YbeY is a bacterial endoribonuclease involved in the maturation of ribosomal RNA. The target here was a YbeY sequence from Pseudomonadota, and the site spanned several strands, the helices beside them and nearby loops.

Target sequence: MNEIAIQRQVSAKGLPSPASLRSFALAALPKRFGELTIRIVDESESHALNKHYRGKDKPTNVLSFQGDAALREAVLGDLVICAPVVAREAVEQNKTARAHWAHLVVHGCLHLQGYDHEQEPEAGAMEAREVRILEKLGFANPYQ

The starting binder was a 64-residue minibinder: MKRRFGVSQGIPAAIIYYWPELSEAQRAEIEALLREYRGLEVSPANIGRAKEILRRLRRILSKN

Modelled complex:
């Protein structure tokens, strides 16, 4: 079942359209995938989730929550993306907001599939895959 | 010993975050859904129901 649900808990102002967000995710997903939810939140919800699940007392740009292994063919998992953090990071990094959204959605989708960036050489393989996907979408390499 | 489905970590935290804003009916529905989800054995027969429970929880936790 190839569903991508978009849940927006913030204003749509400055965000990519739902169609754009789906296209970014589709570029990073196999032809068959379990249901993905992309939940777009403010700093308060991101902060609460990051503190509860990661022990970090601050908001963060994206959190990925894998579905249970027994469900993964039916439910891939959730991405929780903090729109204010994404906007701020895009400015700080001299990127368009659209480019930064694409990167974080692609990154999160790869994480949900079990790619790991915490250890070499897996981190290098994940980044190389991200770069290839983003280039096909028309975006520059975010790791330069 | 019976294995149970895990809940996506994002859904439980959103429950905590939104709890004060939820109605009594919404809170009761969430509690019933979570109780059912935690009672499901991991099996092919239960995958569909587990997925539907998670969809319902996400819907309740959505702003609209």
């Amino acid at each position: 079942m190839n569903e991508i649900a978009i849940q927006r808990q913030v204003s749509a102002k400055g965000l990519p359209s739902p169609a754009s967000l789906r296209s970014f995710a589709l570029a990073a997903l196999p032809k068959r995938f379990g249901e993905l939810t992309i939940r777009i939140v403010d700093e308060s919800e991101s902060h609460a989730l990051n503190k509860h699940y990661r022990g970090k007392d601050k908001p963060t740009n994206v959190l990925s929550f894998q579905g249970d292994a027994a469900l993964r063919e039916a439910v891939l998992g959730d991405l929780v993306i903090c729109a204010p953090v994404v906007a701020r990071e895009a400015v700080e990094q001299n990127k368009t907001a659209r480019a930064h959204w694409a990167h974080l959605v692609v990154h999160g989708c790869l994480h949900l599939q079990g790619y790991d960036h915490e250890q070499e050489p897996e981190a290098g393989a994940m980044e190389a895959r991200e770069v290839r996907i983003l280039e096909k979408l028309g975006f520059a390499n975010p790791y330069q | 010993m019976k294995r149970r489905f895990g809940v996506s970590q994002g859904i439980p935290a959103a429950i905590i975050y939104y709890w004060p804003e939820l109605s009594e009916a919404q809170r009761a529905e969430i509690e019933a859904l979570l109780r059912e989800y935690r009672g499901l054995e991991v099996s092919p027969a239960n995958i569909g129901r587990a997925k539907e429970i998670l969809r319902r929880l996400r819907r309740i936790l959505s702003k609209n």

All structures and binding outcomes described here came from computational prediction, and none was measured.

At the outset, the binder's first helix lay against the target's Glu45, Leu49, His52 and Tyr53. Its third helix ran from the target's Leu71 to the strand residues Glu35, Thr37 and Arg39. Each variant was compared with the parent sequence, meaning the best design up to that point.

The first variant, with arginine in place of the binder's Tyr17, was a poorer predicted binder. The tyrosine had rested against the target's Ser44, Glu45 and Ala48, whereas the arginine variant could not be placed reliably. A flat ring may suit this helical surface better than a flexible charged chain, even with a glutamate nearby.

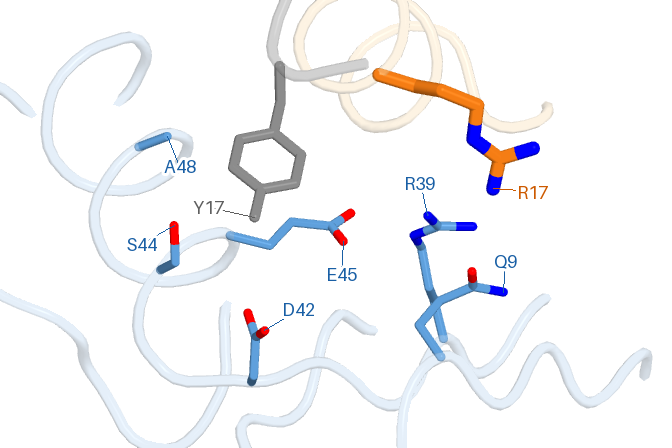
Arginine (orange) in place of Tyr17 (gray), with target residues in blue, including Ser44, Glu45 and Ala48. Each close-up shows one of several predicted models, with close polar atoms joined by dashes; some don't hold up in repeat predictions, and the text doesn't count them.

Valine in place of the binder's Lys63 weakened the modelled interaction. The lysine, in the terminal loop, had lain against the target's Gln9 and shared a backbone hydrogen bond with it. The variant's position on the target was uncertain, so the cause could not be traced.

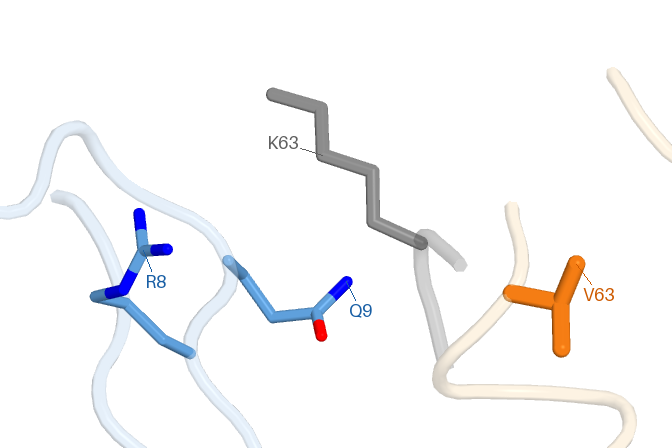
Valine in place of Lys63, overlaid on the earlier design's pose, near the target's Arg8 and Gln9.

With leucine in place of the binder's Gly10, the modelled interaction became much stronger. Glycine, in the first helix, had only grazed the target's Phe65, while leucine reached Leu49, Phe65, Asp78 and Val80. It probably filled a largely hydrophobic hollow, and leucine also favors a helix more than glycine does. Nearby, the binder's Ala13 exchanged its contacts with the target's Tyr53 for packing against His52, and the binder's Tyr17 gained a hydrogen bond to the backbone of Glu45. This variant became the parent sequence.

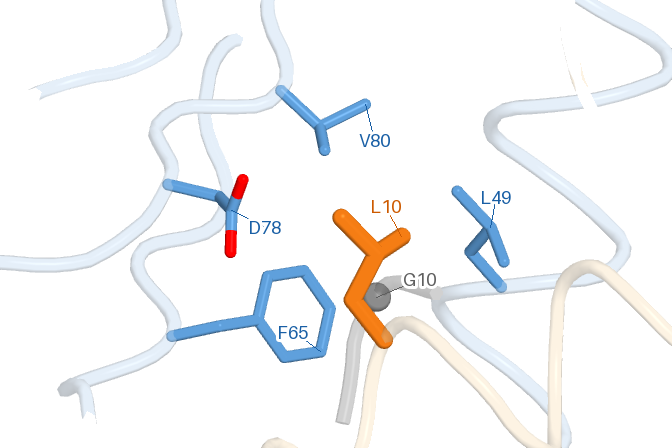
Leucine in place of Gly10, with the target's Leu49, Phe65, Asp78 and Val80.

Proline in place of the binder's Gly6 gave a far poorer predicted binder. This loop glycine had formed a backbone hydrogen bond with the target's Asp68, and no dependable arrangement emerged for the variant. Proline restricts the backbone and lacks an amide hydrogen, either of which could have disturbed that bond.

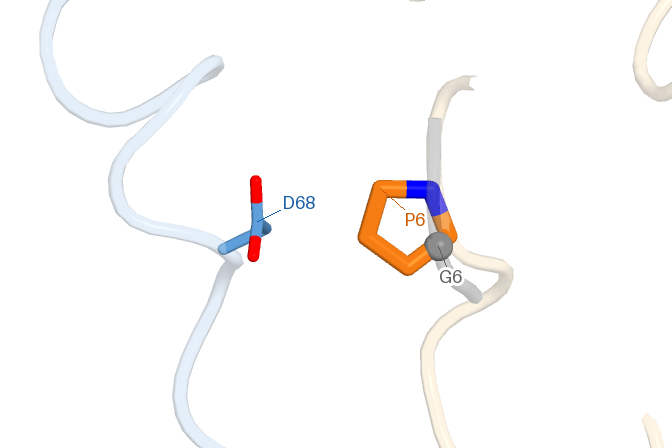
Proline in place of Gly6, beside the target's Asp68.

The modelled interaction weakened sharply with lysine in place of the binder's Leu54. The leucine, in the third helix, had made only slight contact with the target's Leu71, yet the variant had no trustworthy placement. So small a contact does not explain the loss, though a charge may have been costly in a partly buried position.

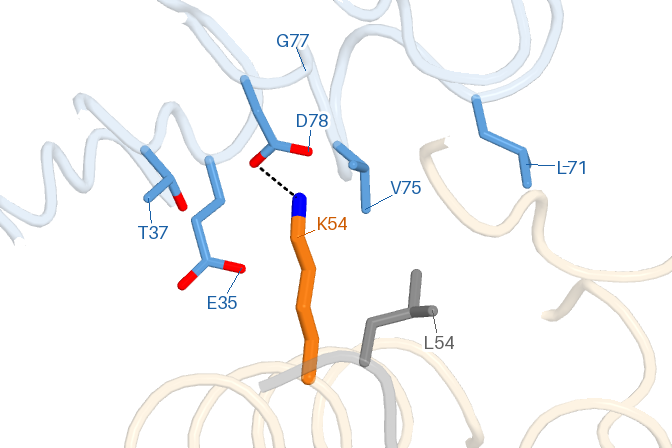
Lysine in place of Leu54, with target residues including Glu35, Leu71, Val75 and Asp78.

Methionine in place of the binder's Gln9, together with isoleucine in place of its Tyr37, made a much poorer predicted binder. Methionine lay against the target's Tyr53 and Phe65 just as glutamine had. In the second helix, isoleucine lost the tyrosine's faint contact with the target's Leu71, and elsewhere the binder's Arg3 gained a salt bridge to Asp68. These modest shifts left the result unexplained, and neither substitution was tested alone.

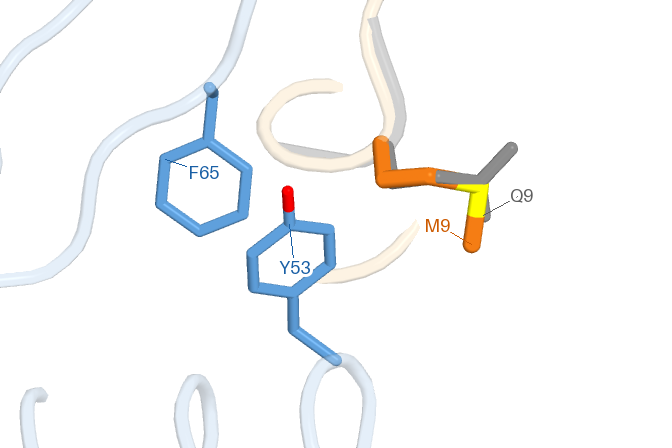
Methionine in place of the binder's Gln9, with the target's Tyr53 and Phe65.

The next variant had asparagine in place of the binder's Ala13 and leucine in place of its Ser62, and its modelled interaction was far weaker. Asparagine kept alanine's contact with the target's His52, added a hydrogen bond to it and reached Tyr53. Leucine packed against the target's Arg39 and made a backbone hydrogen bond with it, where serine had been only loosely engaged. However, the binder's Leu10 lost Val80, its Tyr18 lost a hydrogen bond to the target's Gln9, and its Arg55 no longer packed against Glu35. The local gains may have come at the expense of the wider fit.

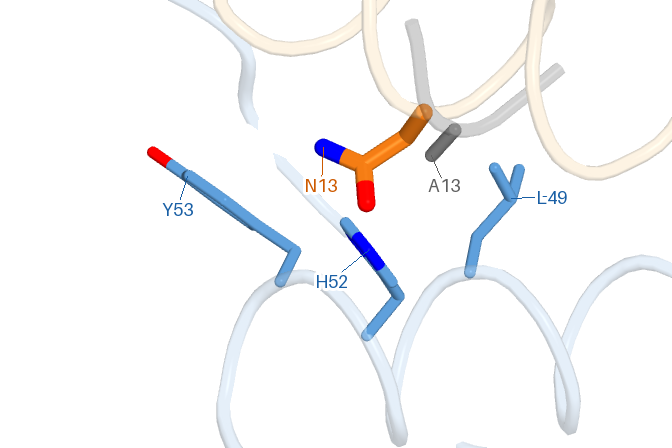
Asparagine in place of Ala13, with the target's Leu49, His52 and Tyr53.

Methionine in place of the binder's Ser62, on its own, yielded a poorer predicted binder. Serine had brushed the target's Gln7, Gln9 and Arg39, and methionine settled against Gln7. These polar neighbors may prefer a small hydroxyl to a larger nonpolar group, which would also fit the preceding leucine variant.

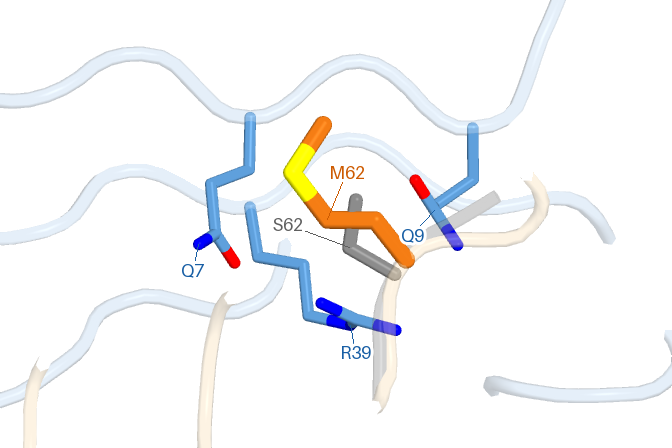
Methionine in place of Ser62, with the target's Gln7, Gln9 and Arg39.

Arginine in place of the binder's Ala13 greatly weakened the modelled interaction. Alanine had sat against the target's His52, but with arginine the geometry of the complex was in doubt. Taken with the asparagine variant, this suggested little room for a larger polar side chain where the two helices met.

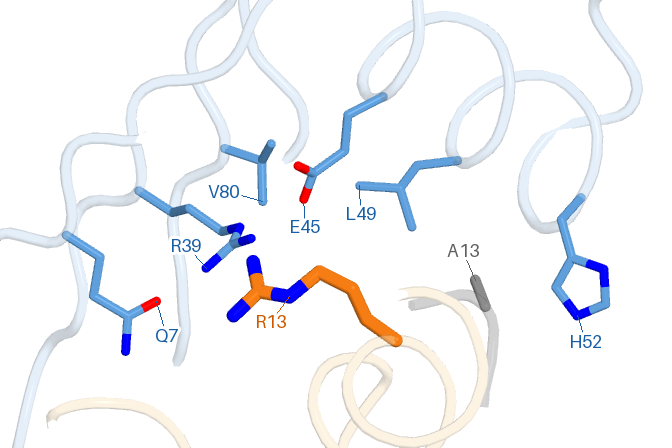
Arginine in place of Ala13, with target residues including Glu45, Leu49 and His52.

A much poorer predicted binder resulted from alanine in place of the binder's Leu10. Alanine still touched the target's Phe65 and Asp78 but fell short of Leu49 and Val80. The binder's Ser8 and Gln9 gained hydrogen bonds to Asp78 and Tyr53 respectively, while its Ala13 left His52 and its Tyr17 lost the bond to the Glu45 backbone. Since alanine also favors a helix, leucine's advantage probably lay mainly in filling the hollow.

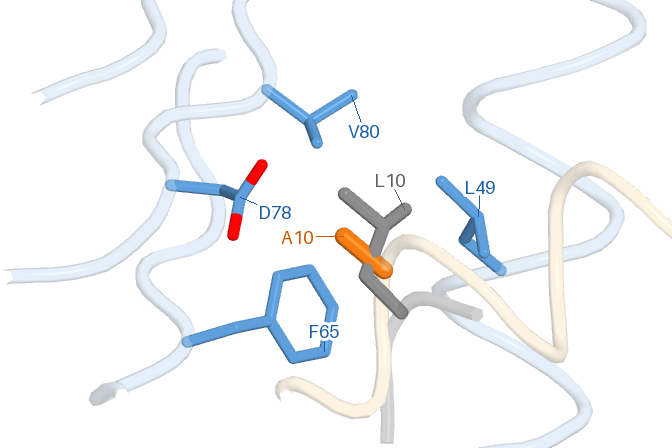
Alanine in place of Leu10, with the target's Leu49, Phe65, Asp78 and Val80.

Glycine in place of the binder's Leu10, combined with glutamate in place of its Tyr17, left the modelled interaction far weaker. The variant could not be positioned with confidence. It lacked both the leucine that had filled the hollow and the ring that had packed and hydrogen-bonded at the target's Ser44 and Glu45. Glutamate might have been repelled by Glu45, but the return to glycine alone could account for a large loss.

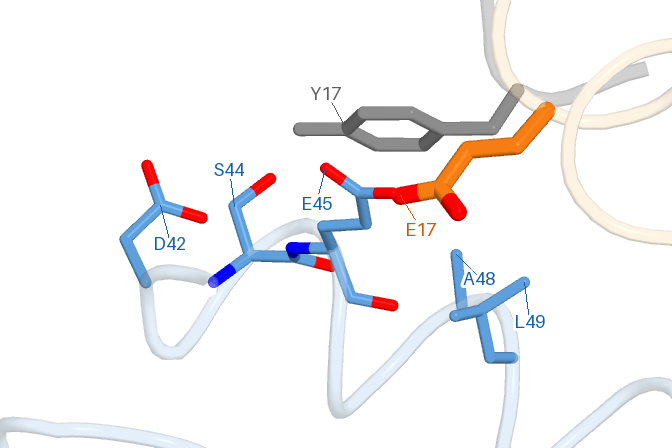
Glutamate in place of Tyr17, overlaid on the earlier design's pose, with target residues including Asp42, Ser44, Glu45 and Ala48.

Aspartate in place of the binder's Arg38 and proline in place of its Lys63 together made a better predicted binder. Position 38, in the second helix, had no lasting contact with the target before or after. Lys63 by now only skimmed the target's Gln9, and proline did the same. The contacts did not explain the gain, though a stiffer tail or an altered overall charge might have contributed. Both substitutions were carried into the new parent sequence, their separate effects unknown.

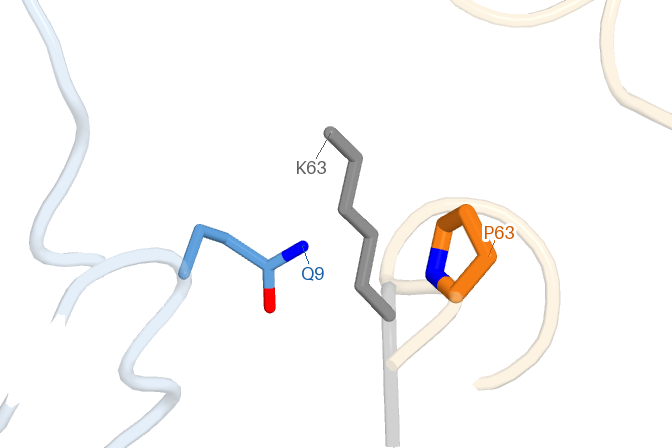
Proline in place of Lys63, beside the target's Gln9.

With arginine in place of the binder's Ser8, the modelled interaction was much weaker. The loop serine had lightly touched the target's Phe65, Gln66 and Asp78. Arginine lay against Val75 and Gly77 instead and formed no salt bridge with Asp78, so it may have brought bulk and charge without a suitable partner.

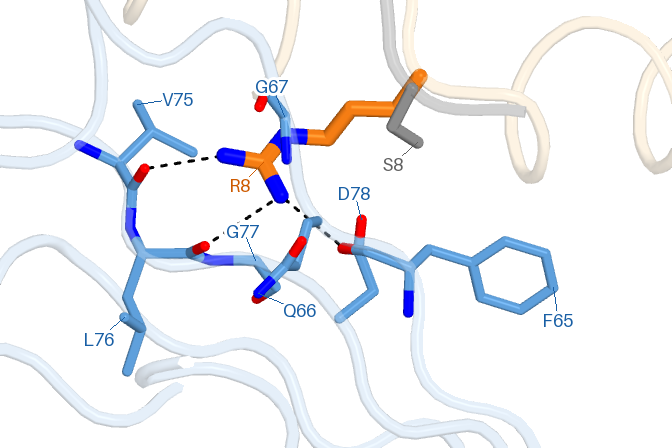
Arginine in place of Ser8, with target residues including Phe65, Val75, Gly77 and Asp78.

A variant with glutamate in place of the binder's Pro12 and aspartate in place of its Asn64 was a far poorer predicted binder. Proline had been at the edge of the target's His52, and glutamate formed a hydrogen bond to Tyr53. Aspartate lost asparagine's slight contact with the target's Arg8, despite their opposite charges. Other contacts appeared, including the binder's Leu10 against Arg39, but its Ala13 left His52 and its Arg58 lost a backbone hydrogen bond to Gln7. The binder may have shifted unfavorably, though neither substitution could be singled out.

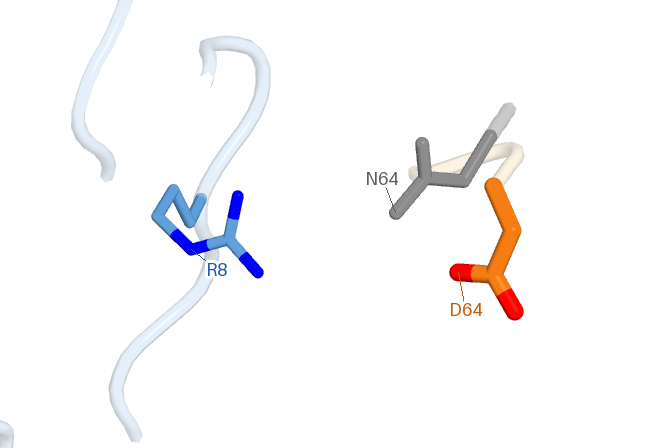
Aspartate in place of Asn64, near the target's Arg8.

Leucine in place of the binder's Ala14 strengthened the modelled interaction. Alanine had scarcely reached the target's Leu49, whereas leucine packed against both Leu49 and Arg39. One helical turn from the binder's Leu10, it probably extended the same hydrophobic patch, with the aliphatic part of Arg39 offering additional surface. This substitution was kept in the parent sequence.

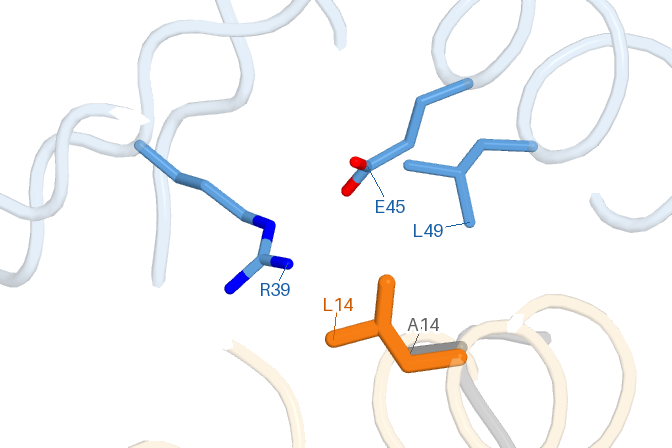
Leucine in place of Ala14, with the target's Arg39, Glu45 and Leu49.

Arginine in place of the binder's Leu10, with tryptophan in place of its Ala50, produced a much poorer predicted binder. The leucine had occupied the hollow, the alanine had rested on the target's Leu71, and the variant found no convincing pose. A charge among mostly nonpolar residues, crowding at Leu71, or both could have been responsible.

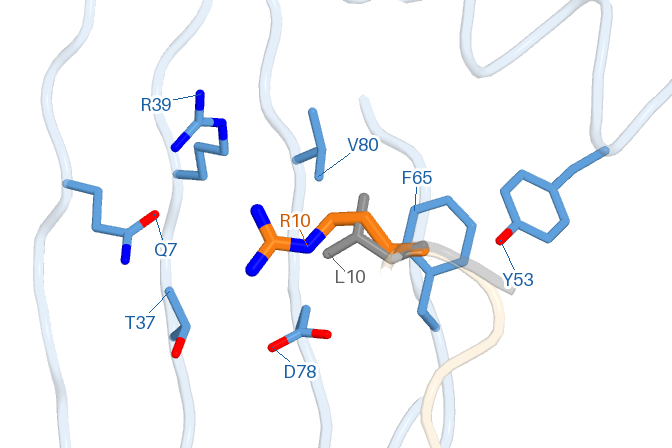
Arginine in place of Leu10, with target residues including Arg39, Phe65, Asp78 and Val80.

The modelled interaction grew weaker with glutamine in place of the binder's Gly6 and tryptophan in place of its Leu54. Glutamine preserved the backbone hydrogen bond to the target's Asp68, and tryptophan traded leucine's light touch on Leu71 for packing against Val75. The binder's Lys51 and Arg58 gained salt bridges to Glu35, and Arg58 also bonded to the target's Thr37. These additions did not explain the decline, which might have reflected strain from either larger side chain.

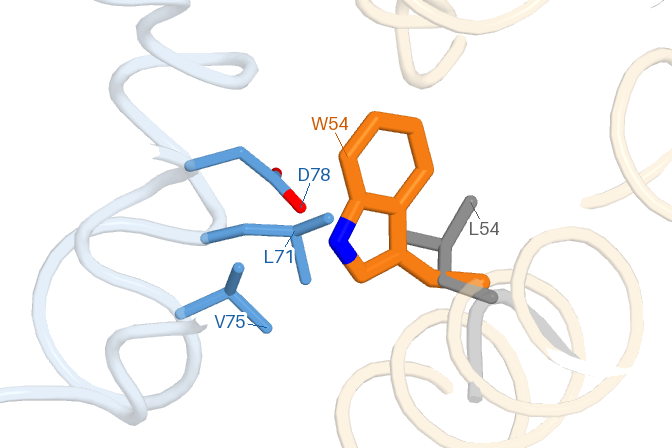
Tryptophan in place of Leu54, with the target's Leu71, Val75 and Asp78.

Lysine in place of the binder's Gln9 left the modelled interaction essentially unchanged. Both residues lay against the target's Tyr53 and Phe65, suggesting that the aliphatic stem mattered more than the group at its tip. The parent sequence was retained.

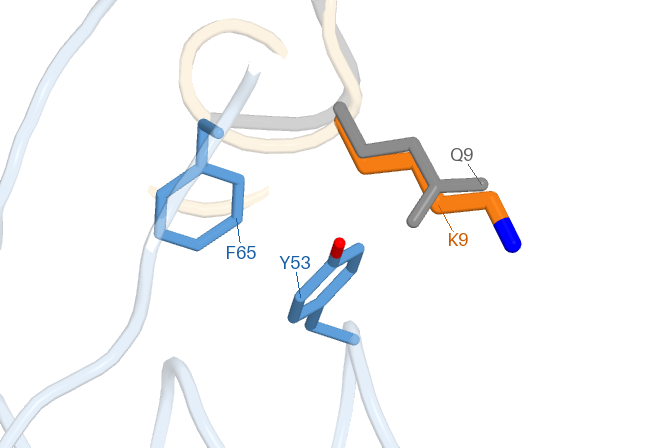
Lysine in place of the binder's Gln9, with the target's Tyr53 and Phe65.

The best design overall carried leucine in place of Gly10 and of Ala14, aspartate in place of Arg38 and proline in place of Lys63. It was a far better predicted binder than the starting design, and its interface was modelled with confidence.

Final sequence: MKRRFGVSQLIPALIIYYWPELSEAQRAEIEALLREYDGLEVSPANIGRAKEILRRLRRILSPN

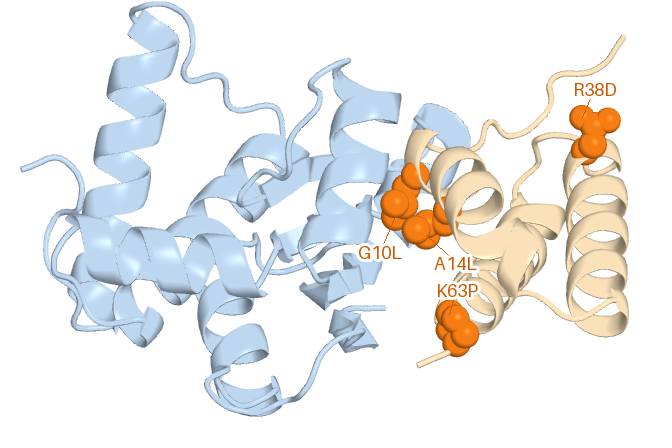
The final complex, with the target in pale blue, the binder in pale orange and the side chains that differ from the start as orange spheres.

Above all, the predictions favored hydrophobic side chains along the binder's first helix. Leucine at position 10 filled the space among the target's Leu49, Phe65, Asp78 and Val80, and leucine at 14 continued the packing toward Arg39. Around them, the preferred residues were a small alanine at 13 against His52 and tyrosine at 17 against Ser44, Glu45 and Ala48. Position 9 accepted either glutamine or lysine.

The final model also had the binder's Phe5, Ile47 and Ala50 against the target's Leu71, and its Lys51, Arg55 and Arg58 in salt bridges with the acidic group of Glu3, Glu35 and Asp78, although none of these positions was varied alone. The predictions favored keeping glycine at binder position 6, serine at 8 and 62, and leucine at 54. They argued against shrinking Leu10, putting proline at 6, or introducing a long positive side chain at 8, 13, 17 or 54. Added hydrogen bonds and salt bridges often accompanied poorer predicted binders, and the clearest gains came from fitting nonpolar side chains against the surface around the target's Leu49.